# Designing a minibinder against an antibiotic biosynthesis monooxygenase

The target is an antibiotic biosynthesis monooxygenase from a Rhodospirillaceae bacterium.

Target sequence: MYVAINRFKIILGRENDFEKIWHGRDIHLDKVPGFIEFHLLKSKNNAKHALYTSQSTWISEDDFSNWTKSDSFRQAHKGADRHSDIYLGHPKFEGFEVIM

Starting binder sequence: HLSPEKREEVVRKLREGIRFFREEEGDDEVADLFEELLKRFEESGDFDKALEAAENSPEFKGKQEAKIKMFTFIGYNVVDILD

Structure prediction before any mutation:
Amino acid sequence: MYVAINRFKIILGRENDFEKIWHGRDIHLDKVPGFIEFHLLKSKNNAKHALYTSQSTWISEDDFSNWTKSDSFRQAHKGADRHSDIYLGHPKFEGFEVIM
Amino acid sequence: HLSPEKREEVVRKLREGIRFFREEEGDDEVADLFEELLKRFEESGDFDKALEAAENSPEFKGKQEAKIKMFTFIGYNVVDILD
């Protein structure tokens, strides 16, 4: 079982804009092979930025890797760049094997 | 077929990927994947053909986590240009 995360640093004051993008995003994960679940997580803000984490769980790393190459992945990411003015830098990816 | 303006924008985003992974993340493996993809894109002008050619190159053999990072960056920074 594999967990993929992306960490997003958002300009303070732009949190609602970021959340609206994600609420309006057409995510078709329920039919993707090996997909288990998805959550968008919000941390407490610090003095420099708001912090969000997307978390998805997959049967295997191979299933997640196949999704990143698919048209489904491209459809899920449409519109992301049009709002690049609210991000500080680029999303940072980290993958995890579930051991317990 | 991308317009010249959009083609130049894709090139700029791929170069941004190279800089981000090489300079900020210290991940030369991912940066090298972007360099190969950029080379293929400059040759063909077609992103999907460039990606297919890059996937078949020696630089892309194995490297599953590095490819995941590359494709994730592409999703956030490049996909909107391709429409």

All structures and binding effects described here are predicted by computation, not measured in a laboratory.

## Step 1: F20D/Q64D

Relative to the starting binder, the first parent sequence, is F20D/Q64D predicted to bind more tightly or more loosely? Far more loosely, so the parent stays.

In binder helix 1, D20 still meets target H90, but without an aromatic ring. In helix 4, Q64 lies against target E61 and S65 and hydrogen-bonds to D62, whereas D64 puts a negative charge beside D62. Repulsion plausibly contributes, though neither mutation is tested alone.

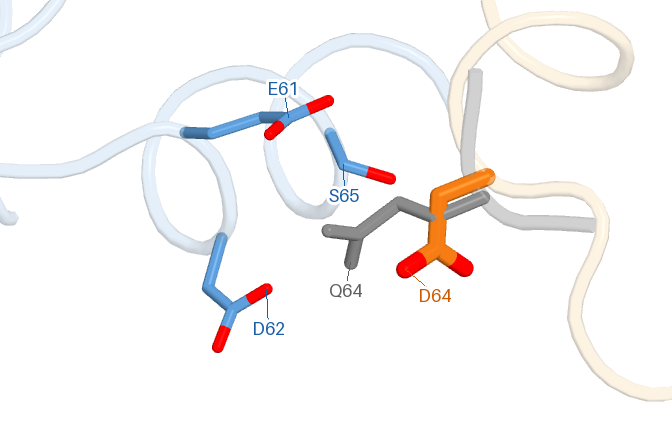
Q64D beside target E61, D62 and S65, with the old side chain gray, the new one orange and target residues blue. The close-ups each come from a single predicted structure, whose polar contacts are dashed; the text counts only contacts that most of the models share.

## Step 2: F20S/G75D

True or false: F20S/G75D changes predicted binding very little. False; it deteriorates sharply, and the pair is dropped.

The variant has no reliable modelled placement, so its contacts are unknown. In the parent, binder F20 rests on target H90, and G75 in helix 4 grazes target F73, H77 and A80. Serine removes a ring, and aspartate may crowd a spot where glycine fits.

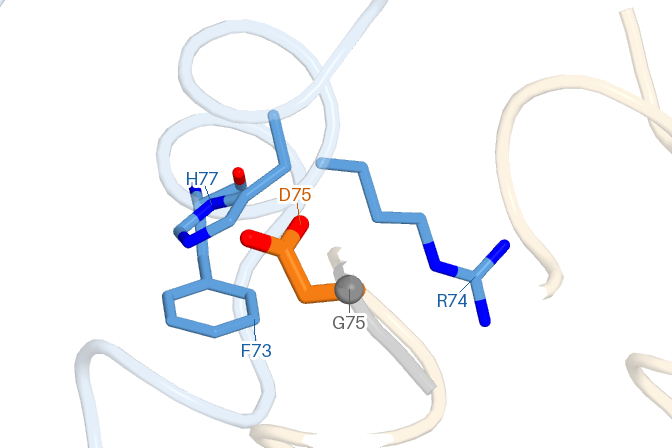
G75D laid onto the parent's pose, near target F73, R74 and H77.

## Step 3: F71R/V79Y

If F71R/V79Y were the only difference from the parent sequence, would predicted binding remain the same? No, it would increase, and this variant becomes the parent.

Both positions lie in binder helix 4. R71 keeps the phenylalanine's contact with target T68 and K69 and adds hydrogen bonds to S65 and T68, despite sharing K69's charge. Y79 reaches target F73 as well as R74, which valine already touches. Binder D83 also gains a salt bridge to R74. Either mutation, or both, could explain the gain.

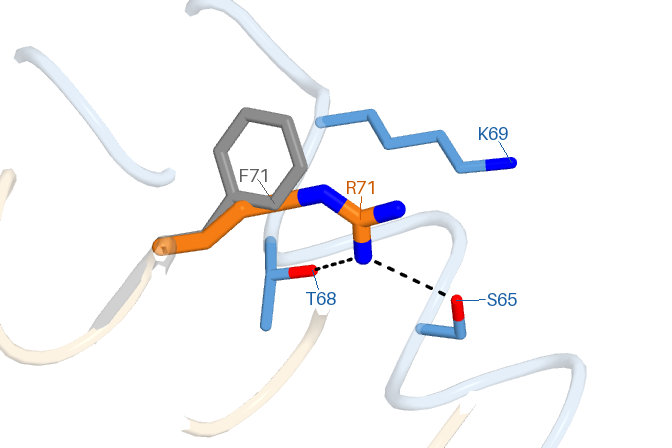
F71R beside target S65, T68 and K69.

## Step 4: E16Q/Y76H

Does E16Q/Y76H sacrifice predicted binding strength? Yes, and the parent is kept.

E16 in binder helix 1 hydrogen-bonds to target H90, which Q16 only brushes. Y76 in helix 4 nestles against target F8, H77 and P91, while H76 contacts A80, Y87 and P91. The smaller, more polar ring may fill this site less well, and the lost hydrogen bond may also matter.

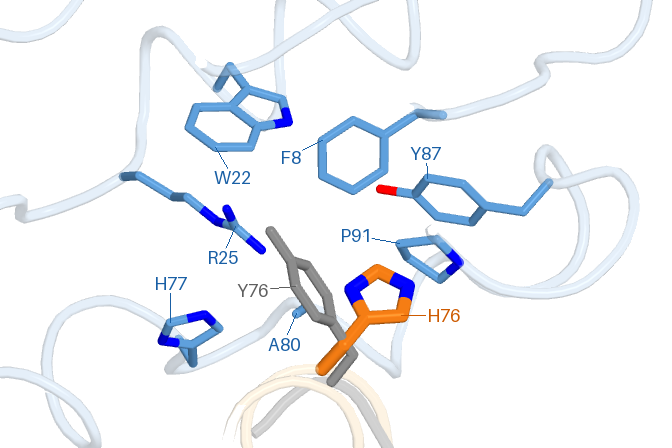
Y76H among target residues including F8, H77, A80, Y87 and P91.

## Step 5: D48A/E65W

Is D48A/E65W a tighter or a looser predicted binder than the parent sequence? Looser, so it is set aside.

Alanine removes the salt bridge from D48, in binder helix 3, to target R74. In helix 4, E65 skims target E61 and G95, while W65 settles against G95. That added contact apparently cannot offset what the pair loses.

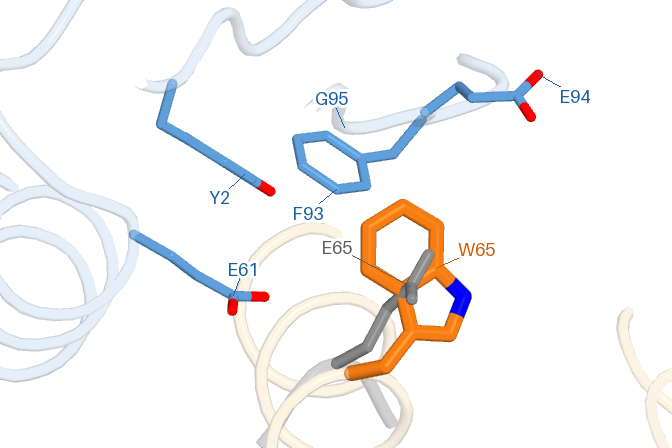
E65W near target Y2, E61, F93, E94 and G95.

## Step 6: D27N/T72V

True or false: D27N/T72V makes little difference to predicted binding. False; binding improves, and the variant becomes the parent, retaining F71R/V79Y.

Binder loop position 27 makes no lasting target contact with either residue. In helix 4, T72 only grazes target N6, F73 and F93, whereas V72 fits against F64 and F93. Exchanging a hydroxyl for a methyl suits these aromatic neighbours, making T72V the likelier contributor, though it is not isolated. Binder Q64 also gains a hydrogen bond to target E61.

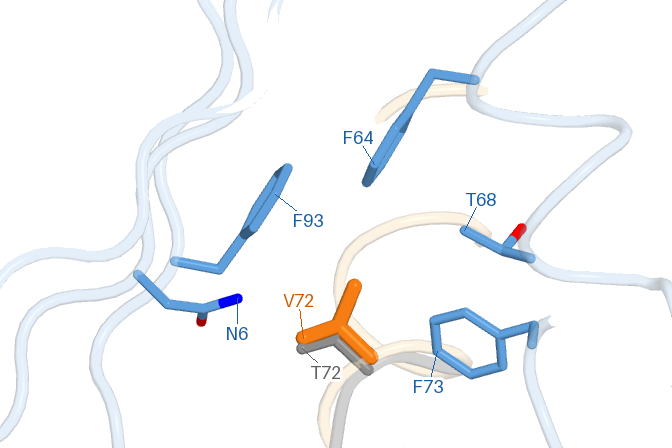
T72V among target N6, F64, T68, F73 and F93.

## Step 7: E9R/L38A

With E9R/L38A as the only change, would predicted binding remain the same? Yes, roughly, and the parent stays.

E9 in binder helix 1 sits near the similarly charged target D81. Arginine removes that pairing but forms no stable contact of its own. Position 38 in helix 2 does not engage the target before or after.

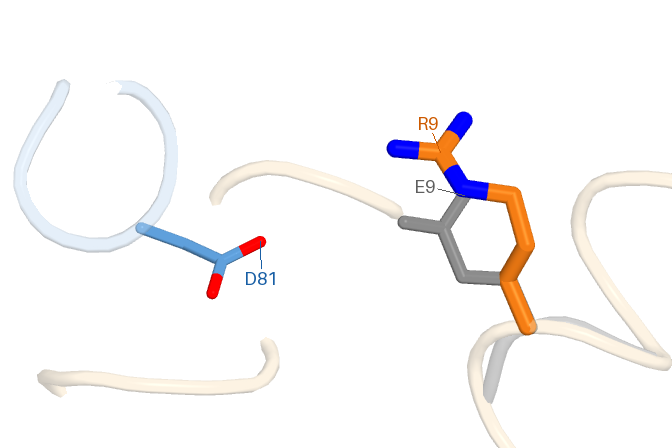
E9R near target D81.

## Step 8: E23D/S44T

Does E23D/S44T cost predicted binding strength? No, strength is about preserved, and the parent is unchanged.

These conservative swaps, in binder helices 1 and 2, involve no persistent target contact, which fits the outcome.

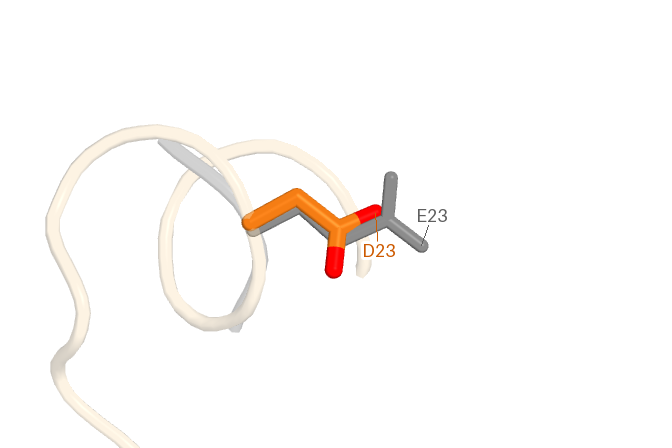
E23D, with no target residue close enough to draw.

## Step 9: V10I/A53S

Is V10I/A53S predicted to bind more tightly or more loosely than the parent sequence? Neither; it roughly matches the parent and is not adopted.

The binder gains a little bulk in helix 1 and a hydroxyl in helix 3, but neither position engages the target.

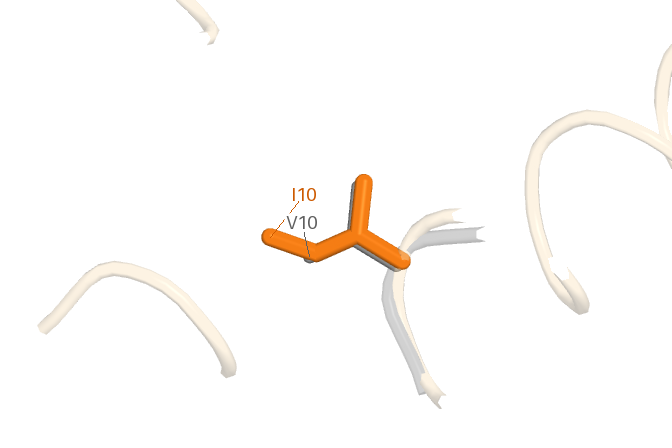
V10I, with no target residue within drawing range.

## Step 10: E23D/L38A

True or false: E23D/L38A changes predicted binding very little. True, and the parent stays.

Both binder side chains shorten, and neither holds a target contact in either form, echoing steps 7 and 8.

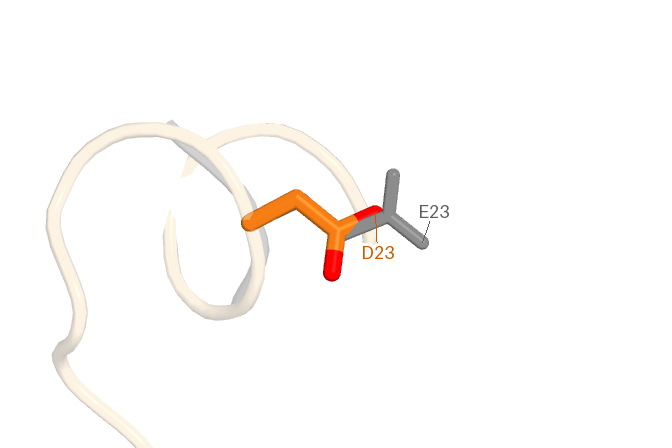
E23D, shown without target residues because none is near enough.

## Step 11: F20L/D80E

If only F20L/D80E separated a variant from the parent sequence, would predicted binding stay level? No, it would decrease, so the pair is dropped.

Binder F20 now touches target H90 and K92, but leucine keeps only H90. D80 in helix 4 hydrogen-bonds to the target backbone at G79, A80 and D81. The longer E80 gives up those bonds and forms a salt bridge with target R82. Aspartate's length may suit this loop better, although F20L could share the blame.

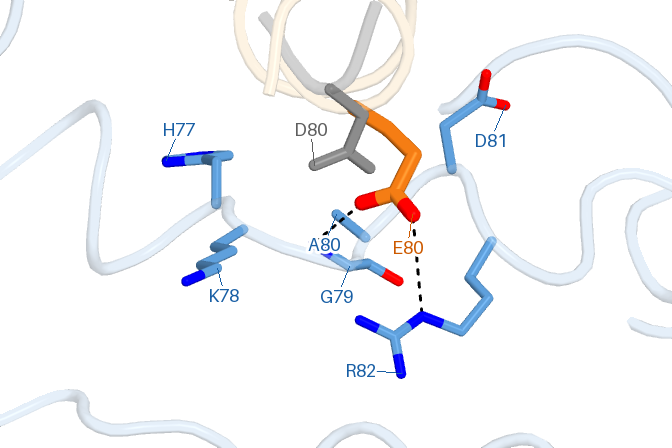
D80E beside target G79, A80, D81 and R82.

## Step 12: Y79R/L82W

Does Y79R/L82W give up predicted binding strength? Yes, and the parent is retained.

Binder R79 loses the tyrosine's contact with target F73 and places a positive charge beside target R74, a plausible cause. At position 82, also in helix 4, tryptophan only brushes R74, just as leucine does.

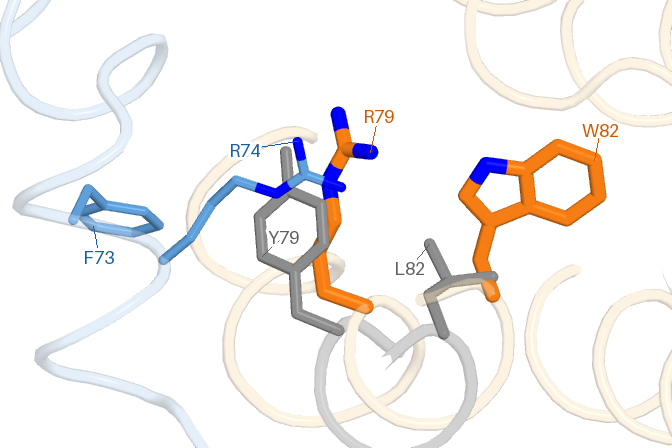
Y79R/L82W beside target F73 and R74.

## Step 13: D48W/D80S

Against the parent sequence, is D48W/D80S a tighter or a looser predicted binder? Looser, and it is not kept.

Binder W48 leans on target R74 but cannot replace the salt bridge. S80 hydrogen-bonds to target D81, losing aspartate's wider hold on the loop backbone. The salt bridge from binder K13 to D81 disappears too. Any of these polar losses could contribute.

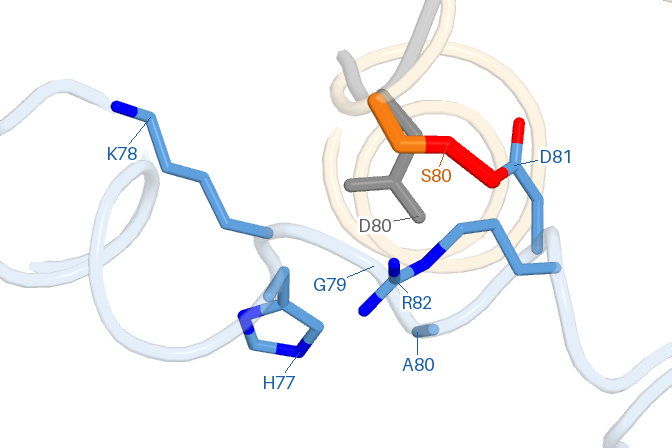
D80S beside the target stretch from H77 to R82.

## Step 14: K13I/R71D

True or false: K13I/R71D leaves predicted binding nearly unchanged. False; it falls steeply, and the parent stands.

Isoleucine removes the salt bridge from binder helix 1 to target D81. Binder D71 might seem a good partner for target K69, but it only skims T68, K69 and F73, losing arginine's hydrogen bonds. Binder Q64 also loses its bonds to target E61 and D62. Reach may matter more than charge matching at position 71.

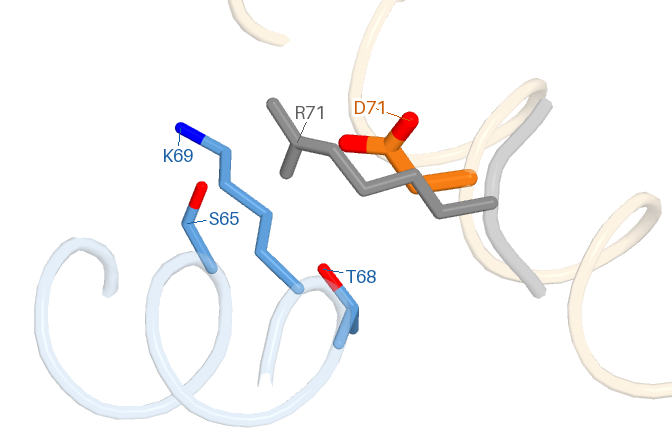
R71D beside target S65, T68 and K69.

## Step 15: E9R/S44T

Would predicted binding remain the same with only E9R/S44T changed? Yes, approximately, so the parent stays.

Binder R9 again fails to pair with target D81, and position 44 remains uninvolved. Relieving the like-charge pairing seems to offer little.

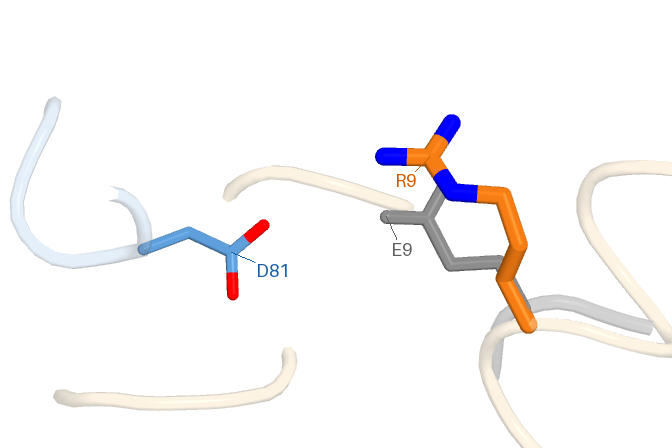
E9R in relation to target D81.

## Step 16: R71D/D80N

Does R71D/D80N sacrifice predicted binding strength? Yes, a great deal, and the pair is discarded.

Binder D71 again loses the hydrogen bonds to target S65 and T68. N80, similar in size to aspartate but neutral, touches target D81 without the backbone hydrogen bonds, and binder K13 loses its salt bridge. Both variants carrying R71D fall sharply, which points toward that mutation without isolating it.

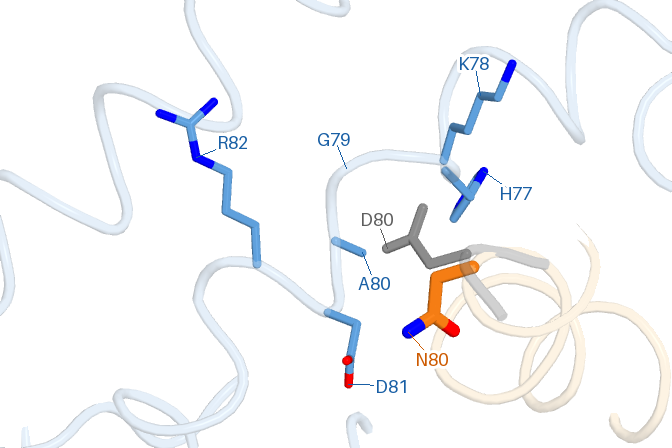
D80N beside target G79, A80, D81 and their neighbours.

## Step 17: I68L/F73V

Is I68L/F73V expected to bind more tightly or more loosely than the parent sequence? Much more loosely, so the parent remains.

In binder helix 4, I68 fits among target E61, F64, S65 and F93, and leucine loses E61. Binder V73 still touches target H90 but lacks phenylalanine's ring, and binder E16 lets go of H90. Both swaps stay hydrophobic, so shape probably matters at one or both sites.

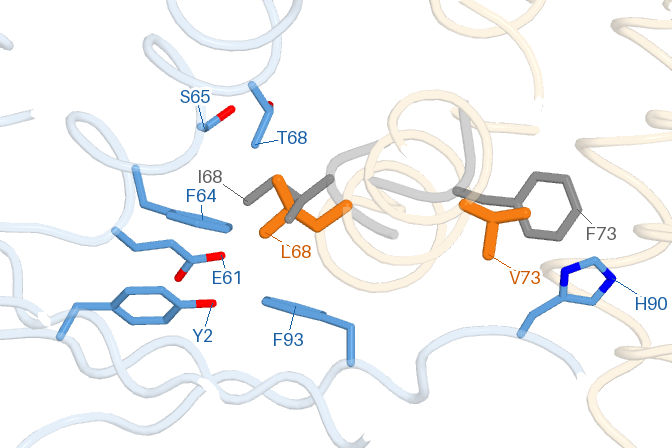
I68L/F73V with target residues including E61, F64, S65, H90 and F93.

## Step 18: E9R/M70L

True or false: E9R/M70L has little effect on predicted binding. True, and it is not carried forward.

Binder R9 makes only glancing contact with target D81. Position 70 lies in helix 4, yet neither methionine nor leucine engages the target.

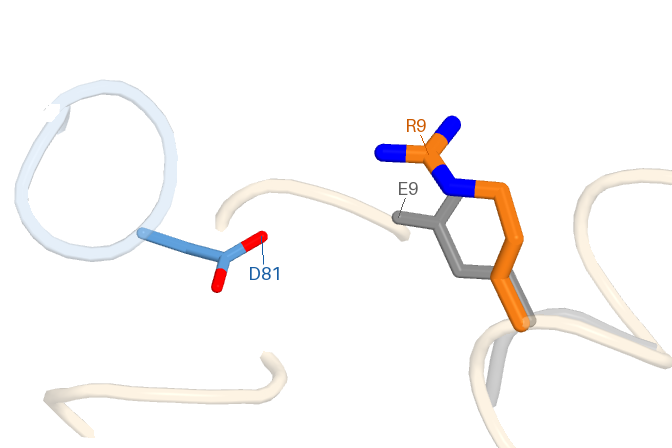
E9R with target D81 nearby.

## Step 19: F20Y/Y79F

If F20Y/Y79F were the only difference from the parent sequence, would predicted binding hold steady? Yes, more or less, and the parent stays.

Binder Y20 keeps target H90 but loses K92, and binder E25 loses its salt bridge to K92. F79 contacts target F73 and R74 just as tyrosine does. Both rings survive, suggesting that they matter more than a hydroxyl.

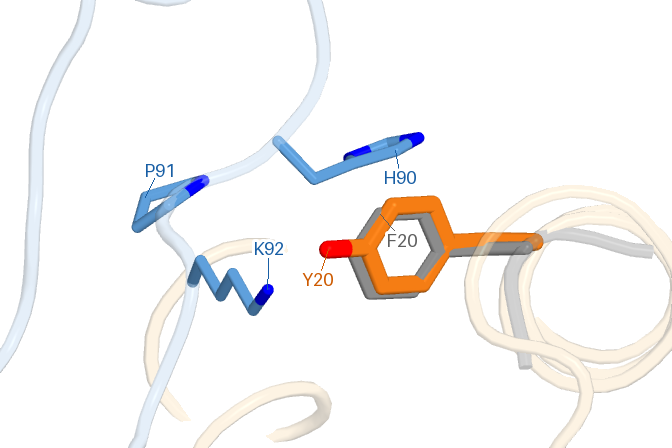
F20Y beside target H90, P91 and K92.

## The resulting design

The best design is the step 6 variant, carrying D27N/F71R/T72V/V79Y. It is predicted to bind far better than the start, with a confidently modelled interface.

Final binder sequence: HLSPEKREEVVRKLREGIRFFREEEGNDEVADLFEELLKRFEESGDFDKALEAAENSPEFKGKQEAKIKMRVFIGYNVYDILD

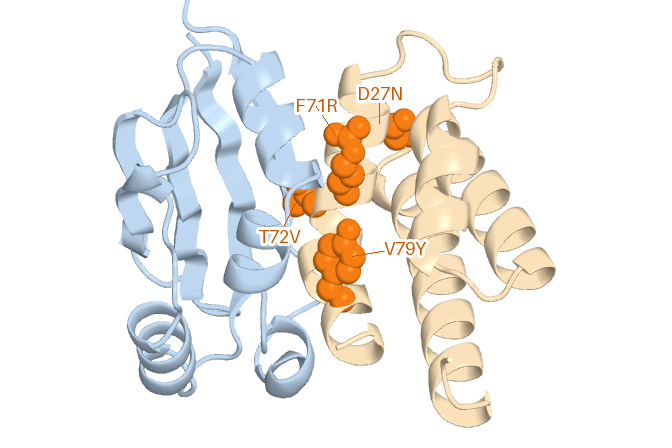
The whole final complex, with the target pale blue, the binder pale orange and side chains that differ from the start as orange spheres.

## What this target wants

Because mutations come in pairs, preferences at single positions are inferences. The predictions favor an interface carried mainly by binder helix 4, with branched hydrophobic I68 and V72 against target F64 and F93. They also favor aromatic binder residues: Y76 by target F8, H77 and P91, tyrosine or phenylalanine at 79 by target F73 and R74, and F73 and a ring at 20 by target H90.

Among polar contacts, they favor neutral binder Q64 beside target E61 and D62, long R71 reaching S65 and T68, and D80 holding the G79 to D81 backbone. Binder E16 hydrogen-bonds to target H90, while binder K13 and D48 form salt bridges with target D81 and R74.

The predictions argue against aspartate at binder positions 64 and 71, arginine at 79, replacing D48 or D80, and losing the rings at 20 and 73. Glycine remains the cautious choice at 75. The changes tried at binder positions 9, 10, 23, 38, 44, 53 and 70 make little predicted difference.